Engineer: The surface this nanobody covers is made of the target's N-terminal loop and neighboring helices, where exposed hydrophobic side chains lie among charged and polar ones. The target is an HTH merR-type domain-containing protein from Desulfobacterales.

Target sequence: MNIQDYSIGDTAKFSGASMKQIRNWEAKGYIPTADRVVSGDRSYRRFNLKQLELITSIKNLLDEGYTLPAAAEKAASEMR

Starting nanobody: QVQLQESGGGSVQPGGSLTLSCAASGYILRILFMGWFRQAPGKENEGVAAIYIDDGSITYADSVKGRFTISRDNAKDTVYLRMNSLKPEDTAIYYCASIVILSRNGNNRFYWGQGTQVTVSS

Predicted starting complex, target first:
């Protein structure tokens, strides 16, 4: 495992978000599109640490009662 | 309140060694991850080394493999970065980062330390 290279499963584990949430947020543009790596006949998402930190922040804001658009905007504004 | 405190930075000549430490404090149910990141002037933040607590796996950036060693004190929430054969290119602010679980029903939290300067020059 590269220090800046996480699977969607590890990203879910470390952020507390579900894999379905992460895929949905990517599809809606709330998080940057993850890089893809091909292994065999499948394509896998790869996340870096900044993406993990952003996803973790969004998850925490949702748990605090923010709507997804508001959580995504607030989390992004707190990133540097 | 959870805090990460880095120490061990300083100035050394090329080829020298330094050991950084990062101590986590506060109410922590479980640490998932502890790692080191650095930012050199004019460059983006890059990961240096990390230890993943669940499985004990360790990852290094290619630029530091064979020269840097991350280790953990299991009795304390502390990780170390032993840096050998230091080069001018290693000059940066080094940050500790951690992902922790604060409570059984709590959210995972991402914490950064304030950073410690490492300068490698003759």
């Amino acid at each position: 495992m590269n220090i800046q290279d996480y699977s969607i499963g590890d990203t879910a584990k470390f952020s507390g978000a579900s894999m379905k949430q992460i895929r949905n947020w990517e599809a809606k543009g709330y998080i940057p599109t993850a890089d893809r790596v091909v292994s065999g006949d499948r394509s896998y998402r790869r996340f870096n640490l900044k993406q993990l930190e952003l996803i973790t922040s969004i998850k925490n804001l949702l748990d605090e009662g923010y709507t997804l658009p508001a959580a995504a905007e607030k989390a992004a504004s707190e990133m540097r | 309140q959870v805090q990460l405190q880095e120490s061990g930075g300083g100035s050394v000549q090329p080829g020298g060694s330094l050991t950084l430490s990062c101590a986590a404090s506060g109410y922590i149910l479980r640490i998932l991850f502890m790692g080191w990141f650095r930012q050199a002037p004019g460059k983006e933040n890059e990961g240096v080394a990390a230890i993943y607590i669940d499985d004990g796996s360790i990852t290094y950036a290619d630029s530091v493999k064979g020269r840097f060693t991350i280790s953990r004190d299991n009795a304390k929430d502390t990780v170390y970065l032993r840096m050998n054969s230091l080069k001018p290119e290693d000059t940066a602010i080094y940050y500790c980062a951690s992902i922790v679980i604060l409570s059984r029903n709590g959210n995972n939290r991402f914490y950064w330390g304030q950073g410690t300067q490492v300068t490698v020059s003759s």

Numbering runs sequentially along each chain, with no antibody scheme. How do the two meet?

Analyst: Every structure and effect here is computed, coming from a model's assessment of a predicted interface and not from measurement. The binder's Leu32, Tyr52, Ile99 and Asn108 gather around target Phe14, while its Phe37, Phe110 and Trp112 cover target Leu49. CDR2 lies along the target's N-terminus. Each variant is built on and compared with the best design so far, the template.

Engineer: What does Asn107Arg do in CDR3?

Analyst: Predicted affinity rises, and this variant becomes the template. Asparagine only grazes target Asn60 and Asp63, whereas arginine lies against Asp63 and forms a salt bridge. Its length and positive charge probably suit this acidic part of the helix.

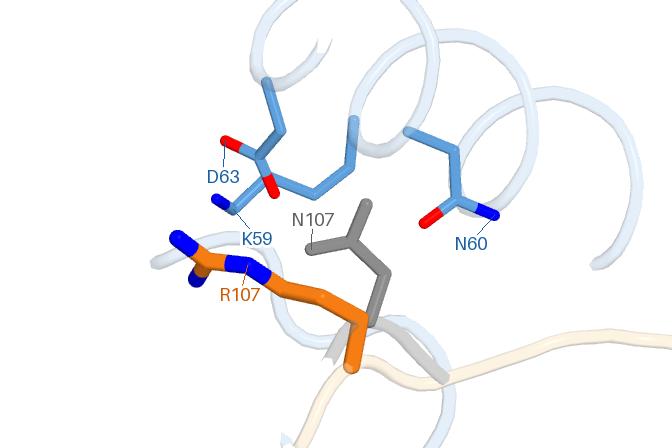
Asn107Arg, with the old side chain in gray, the new one in orange, and target Lys59, Asn60 and Asp63 in blue. Only one of the repeated predictions is pictured each time, with dashes for its possible hydrogen bonds; only those that persist from model to model count as bonds in the text.

Engineer: And Ser57Leu in CDR2?

Analyst: It scores above the template and is carried forward. Serine has no stable partner, but leucine reaches target Met1, plausibly sheltering some of that nonpolar side chain from water.

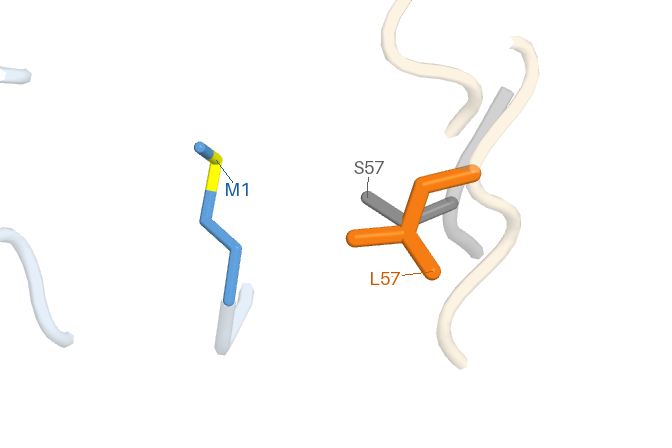
Ser57Leu beside target Met1.

Engineer: How does Ile53Leu+Arg107Ser fare, spanning CDR2 and CDR3?

Analyst: Predicted affinity falls sharply, so the template stays. Serine gives up the salt bridge and backbone hydrogen bond with target Asp63 and merely brushes Asn60. Binder position 53 has no lasting contact with either side chain, though binder Tyr52 and Leu57 both leave target Met1. Losing arginine is a likely cause, but an indirect effect of Ile53Leu cannot be excluded.

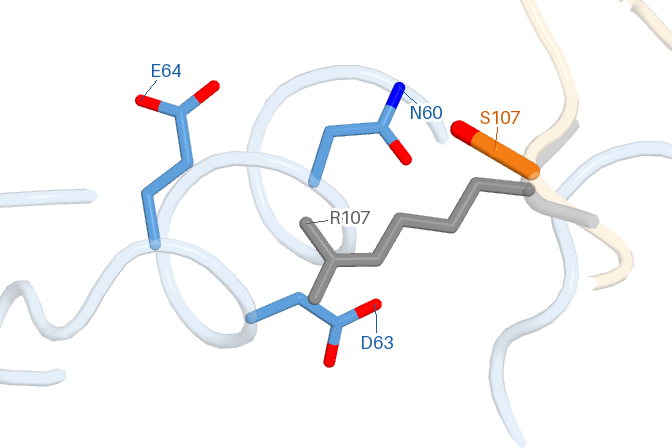
Arg107Ser with target Asn60, Asp63 and Glu64.

Engineer: What about Phe110Val in CDR3?

Analyst: It is computed to be strongly unfavorable. The phenylalanine ring spans target Leu49, Leu52 and Glu53, and the shorter valine misses Leu52. Binder Tyr52 also loses a hydrogen bond to target Tyr6. In this template, those losses seem to outweigh new contacts such as binder Ile99 against target Leu49.

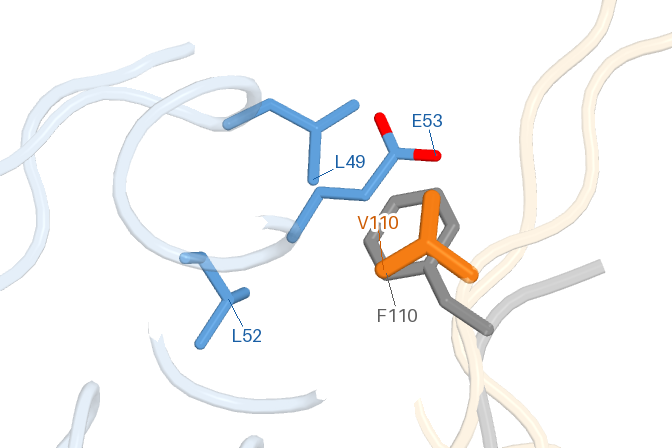
Phe110Val with target Leu49, Leu52 and Glu53.

Engineer: Take Leu32Val+Phe110Tyr, in CDR1 and CDR3.

Analyst: That pair scores far below the template. It shortens a side chain resting on target Phe14 and adds a hydroxyl near target Leu49 and Leu52. The nanobody cannot be placed reliably, so there are no new contacts to show which substitution is responsible.

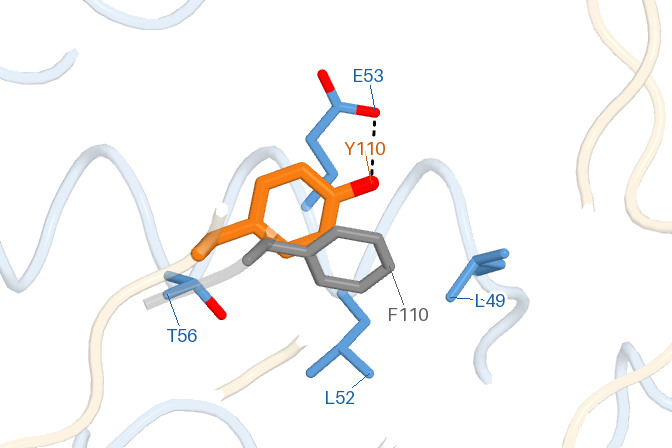
Phe110Tyr with target Leu49, Leu52, Glu53 and Thr56.

Engineer: What comes of Arg109Lys in CDR3?

Analyst: Predicted affinity is essentially unchanged, and arginine stays. It only skims target Thr56 and Asn60, and lysine only skims Thr56. Keeping the charge at such a lightly engaged position apparently disturbs little.

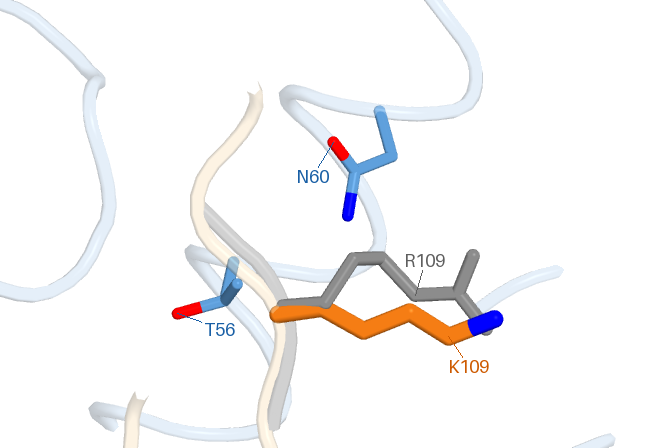
Arg109Lys near target Thr56 and Asn60.

Engineer: And next door, Asn108Phe?

Analyst: Predicted affinity falls steeply. Asparagine nestles against target Phe14 and Ser15 and hydrogen-bonds to the backbone of Lys13 and Phe14, while its own backbone bonds to target Asn60. The variant has no dependable pose, but a bulky ring without polar groups presumably cannot take over the amide's role.

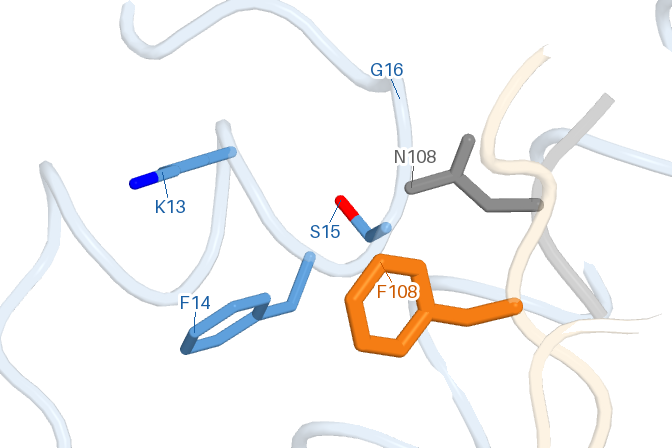
Asn108Phe with target Lys13, Phe14, Ser15 and Gly16.

Engineer: How does Tyr52Phe in CDR2 compare?

Analyst: It scores below the template. The ring still meets target Tyr6 and Phe14, but hydrogen bonds to Tyr6 and the Asn2 backbone disappear, along with the Met1 contact. Only the hydroxyl is removed, which suggests that it helps secure the target's N-terminal loop.

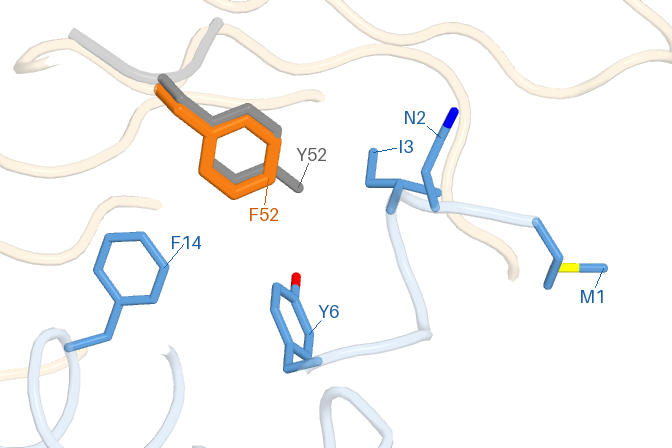
Tyr52Phe with target Met1, Asn2, Tyr6 and Phe14.

Engineer: What happens with Asn108Tyr in CDR3?

Analyst: It is computed to be highly unfavorable, and no trustworthy placement emerges. Tyrosine can hydrogen-bond, but its hydroxyl probably sits too far out to reproduce asparagine's bonds to the target backbone.

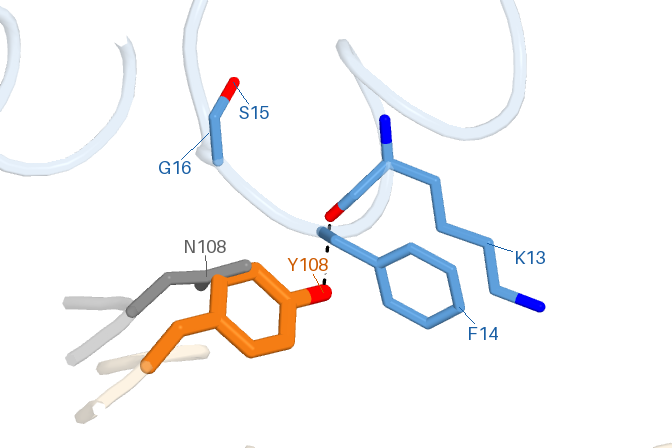
Asn108Tyr beside target Lys13 through Gly16.

Engineer: Take Phe33Met+Asp55Glu, in CDR1 and CDR2.

Analyst: This variant scores above the template and replaces it. Aspartate has no steady partner, while glutamate, a methylene longer, touches target Met1 and forms a salt bridge with Lys13. Methionine gives up phenylalanine's faint contact with target Tyr6, and binder Phe110 picks up target Thr56. The salt bridge is an appealing explanation, although neither substitution is seen alone.

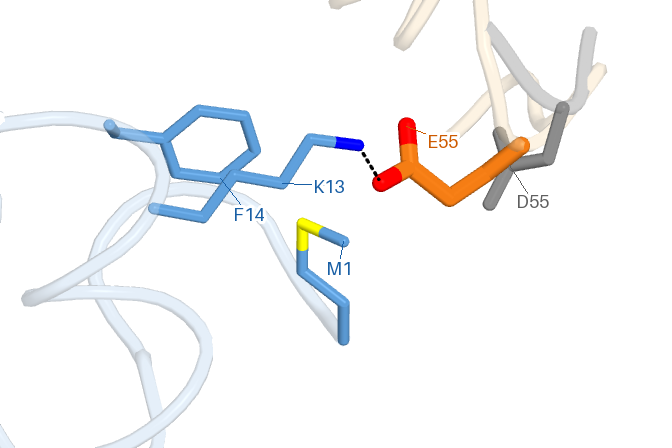
Asp55Glu with target Met1, Lys13 and Phe14.

Engineer: What does Asn108Val do in CDR3?

Analyst: It scores far below the new template. Valine keeps the main-chain bond to target Asn60 and leans on Thr56, but loses the contacts with Phe14 and Ser15 and the bonds to the target backbone. Since a small replacement also suffers, the amide itself seems to matter, beyond its size.

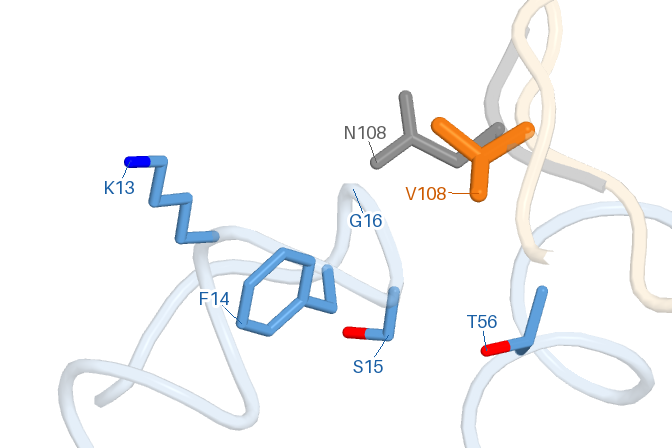
Asn108Val with target Lys13, Phe14, Ser15 and Thr56.

Engineer: And Ile99Tyr, early in CDR3?

Analyst: Predicted affinity falls. Tyrosine retains the contact with target Phe14 and adds hydrogen bonds to Thr56 and the Leu52 backbone. However, binder Phe110 loses target Leu52 and Thr56, and binder Arg107 loses its salt bridge to target Asp63. The larger ring may gain its contacts by displacing a neighbor.

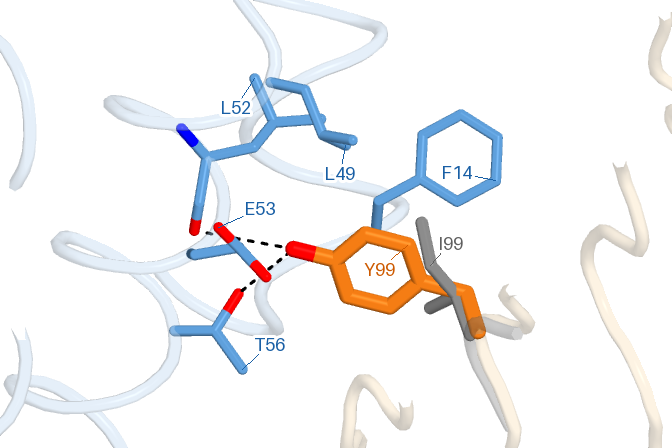
Ile99Tyr among target Phe14, Leu49, Leu52 and Thr56.

Engineer: How about Tyr52Phe+Arg107Leu, in CDR2 and CDR3?

Analyst: The combination is computed to be unfavorable. Phenylalanine loses target Met1 and the hydrogen bond to Tyr6, though it reaches Leu52. Leucine touches target Asp63 without arginine's polar bonds. The nanobody shifts, pairing framework Glu44 with target Lys50 while losing contacts to target Ile3 and Phe14, apparently a poor exchange.

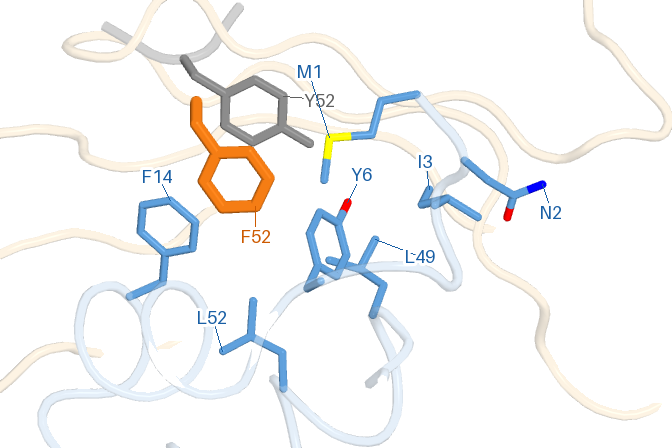
Tyr52Phe with target Met1, Tyr6, Phe14 and Leu52.

Engineer: What is the effect of Tyr52Trp in CDR2?

Analyst: There is a large fall in predicted affinity. Tryptophan still hydrogen-bonds to target Tyr6 and extends to Leu49 and Leu52, but leaves Met1. Binder Leu32 comes off target Phe14, and binder Phe37 and Ala50 come off target Ile3. The indole may be too large for the surrounding fit.

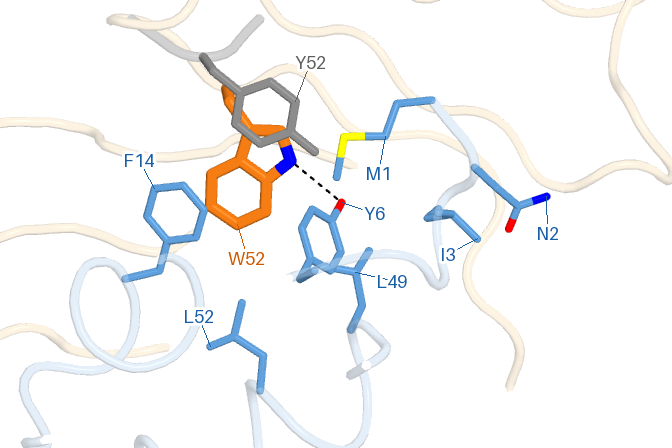
Tyr52Trp with target Ile3, Tyr6, Phe14, Leu49 and Leu52.

Engineer: Where does Leu32Lys+Arg109Tyr land, in CDR1 and CDR3?

Analyst: It scores below the template. Lysine hardly reaches target Phe14, where leucine sits firmly, while tyrosine settles against target Asn60. Binder Asp54 also loses its salt bridge to target Lys13. Replacing a hydrophobic contact with a charge could be the cost, but the two effects are not separated.

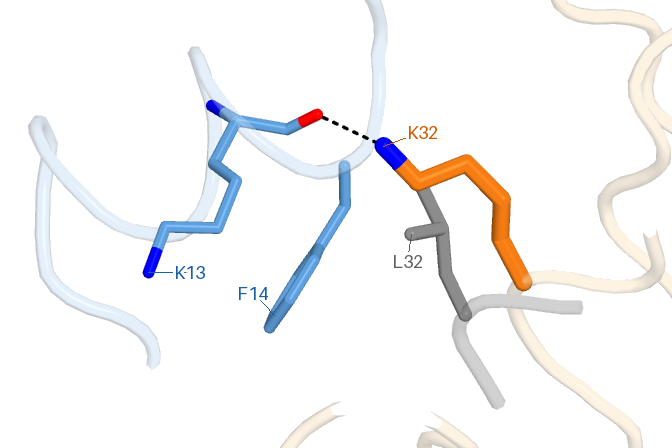
Leu32Lys beside target Lys13 and Phe14.

Engineer: And Tyr52Leu+Glu55Lys, both in CDR2?

Analyst: Together they are computed to be very unfavorable. Leucine stays against target Tyr6 and Phe14 but offers no hydrogen bond, and both positions lose target Met1. Lysine pairs with target Asp10 in place of glutamate's bridge to Lys13. That new pairing appears insufficient, and either substitution could contribute to the loss.

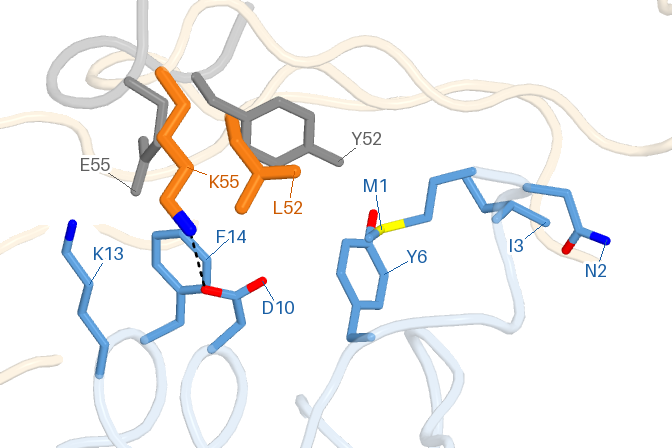
Tyr52Leu+Glu55Lys with target Met1, Tyr6, Asp10, Lys13 and Phe14.

Engineer: What about Arg104Asp+Phe110Val, both in CDR3?

Analyst: Predicted affinity rises, and both enter the template. Binder position 104 has no steady contact before or after, and valine keeps target Leu49 and Glu53 while releasing Leu52 and Thr56. Binder Met33 and Ile99 close in on target Leu49, and framework Asn45 hydrogen-bonds to target Gln4, although salt bridges from binder Asp54 to target Lys13 and binder Arg107 to target Asp63 vanish. Phe110Val alone is strongly unfavorable in the earlier template, so context seems decisive, perhaps through Arg104Asp or the intervening Phe33Met+Asp55Glu. The contacts do not settle which.

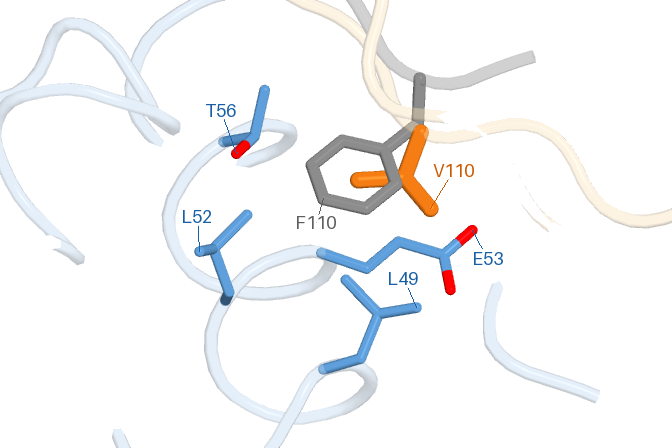
Phe110Val with target Leu49, Leu52, Glu53 and Thr56.

Engineer: How does Arg107Asp in CDR3 fare?

Analyst: It scores below the template. Arginine here lies along target Asn60 and Asp63 and forms a salt bridge with Glu64. Aspartate makes only a hydrogen bond to Asn60, and binder Asn108 no longer rests against target Phe14. A negative charge is probably ill suited to these acidic neighbors.

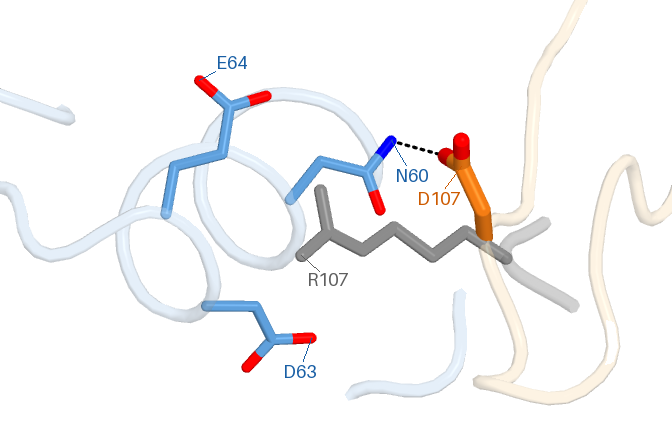
Arg107Asp with target Asn60, Asp63 and Glu64.

Engineer: Which design is best overall?

Analyst: The one carrying Phe33Met+Asp55Glu+Ser57Leu+Arg104Asp+Asn107Arg+Phe110Val. It scores far above the start, and its interface is predicted with confidence.

Its sequence: QVQLQESGGGSVQPGGSLTLSCAASGYILRILMMGWFRQAPGKENEGVAAIYIDEGLITYADSVKGRFTISRDNAKDTVYLRMNSLKPEDTAIYYCASIVILSDNGRNRVYWGQGTQVTVSS

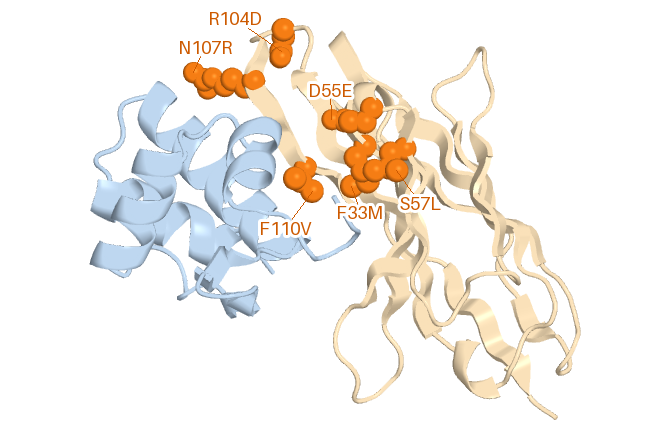
The whole final complex, with the target in pale blue, the binder in pale orange and side chains that differ from the start as orange spheres.

Engineer: So what does this target want from a binder?

Analyst: The predictions favor hydrophobic cover over target Phe14, Leu49 and Ile3, supplied by binder Leu32, Met33, Phe37, Ala50, Ile99, Val110 and Trp112. Within that cover, they favor precisely placed polar groups: asparagine at binder position 108 to bond with the target backbone, and tyrosine at 52 to combine a ring against target Phe14 with a hydroxyl for Tyr6. At the edges, they prefer long, complementary charges, with binder Arg107 facing target Asp63 and Glu64 and, less certainly, binder Glu55 facing target Lys13. Leucine at binder position 57 is favorable when introduced, though its contact with target Met1 is not a steady part of the final interface.

They disfavor aromatic residues or valine at binder position 108, a larger ring or missing hydroxyl at 52, tyrosine at 99, and an acid at 107. The preferred size at 110 appears to depend on the rest of the nanobody. Extra contacts do not reliably raise predicted affinity, so weigh each substitution against what its neighbors give up.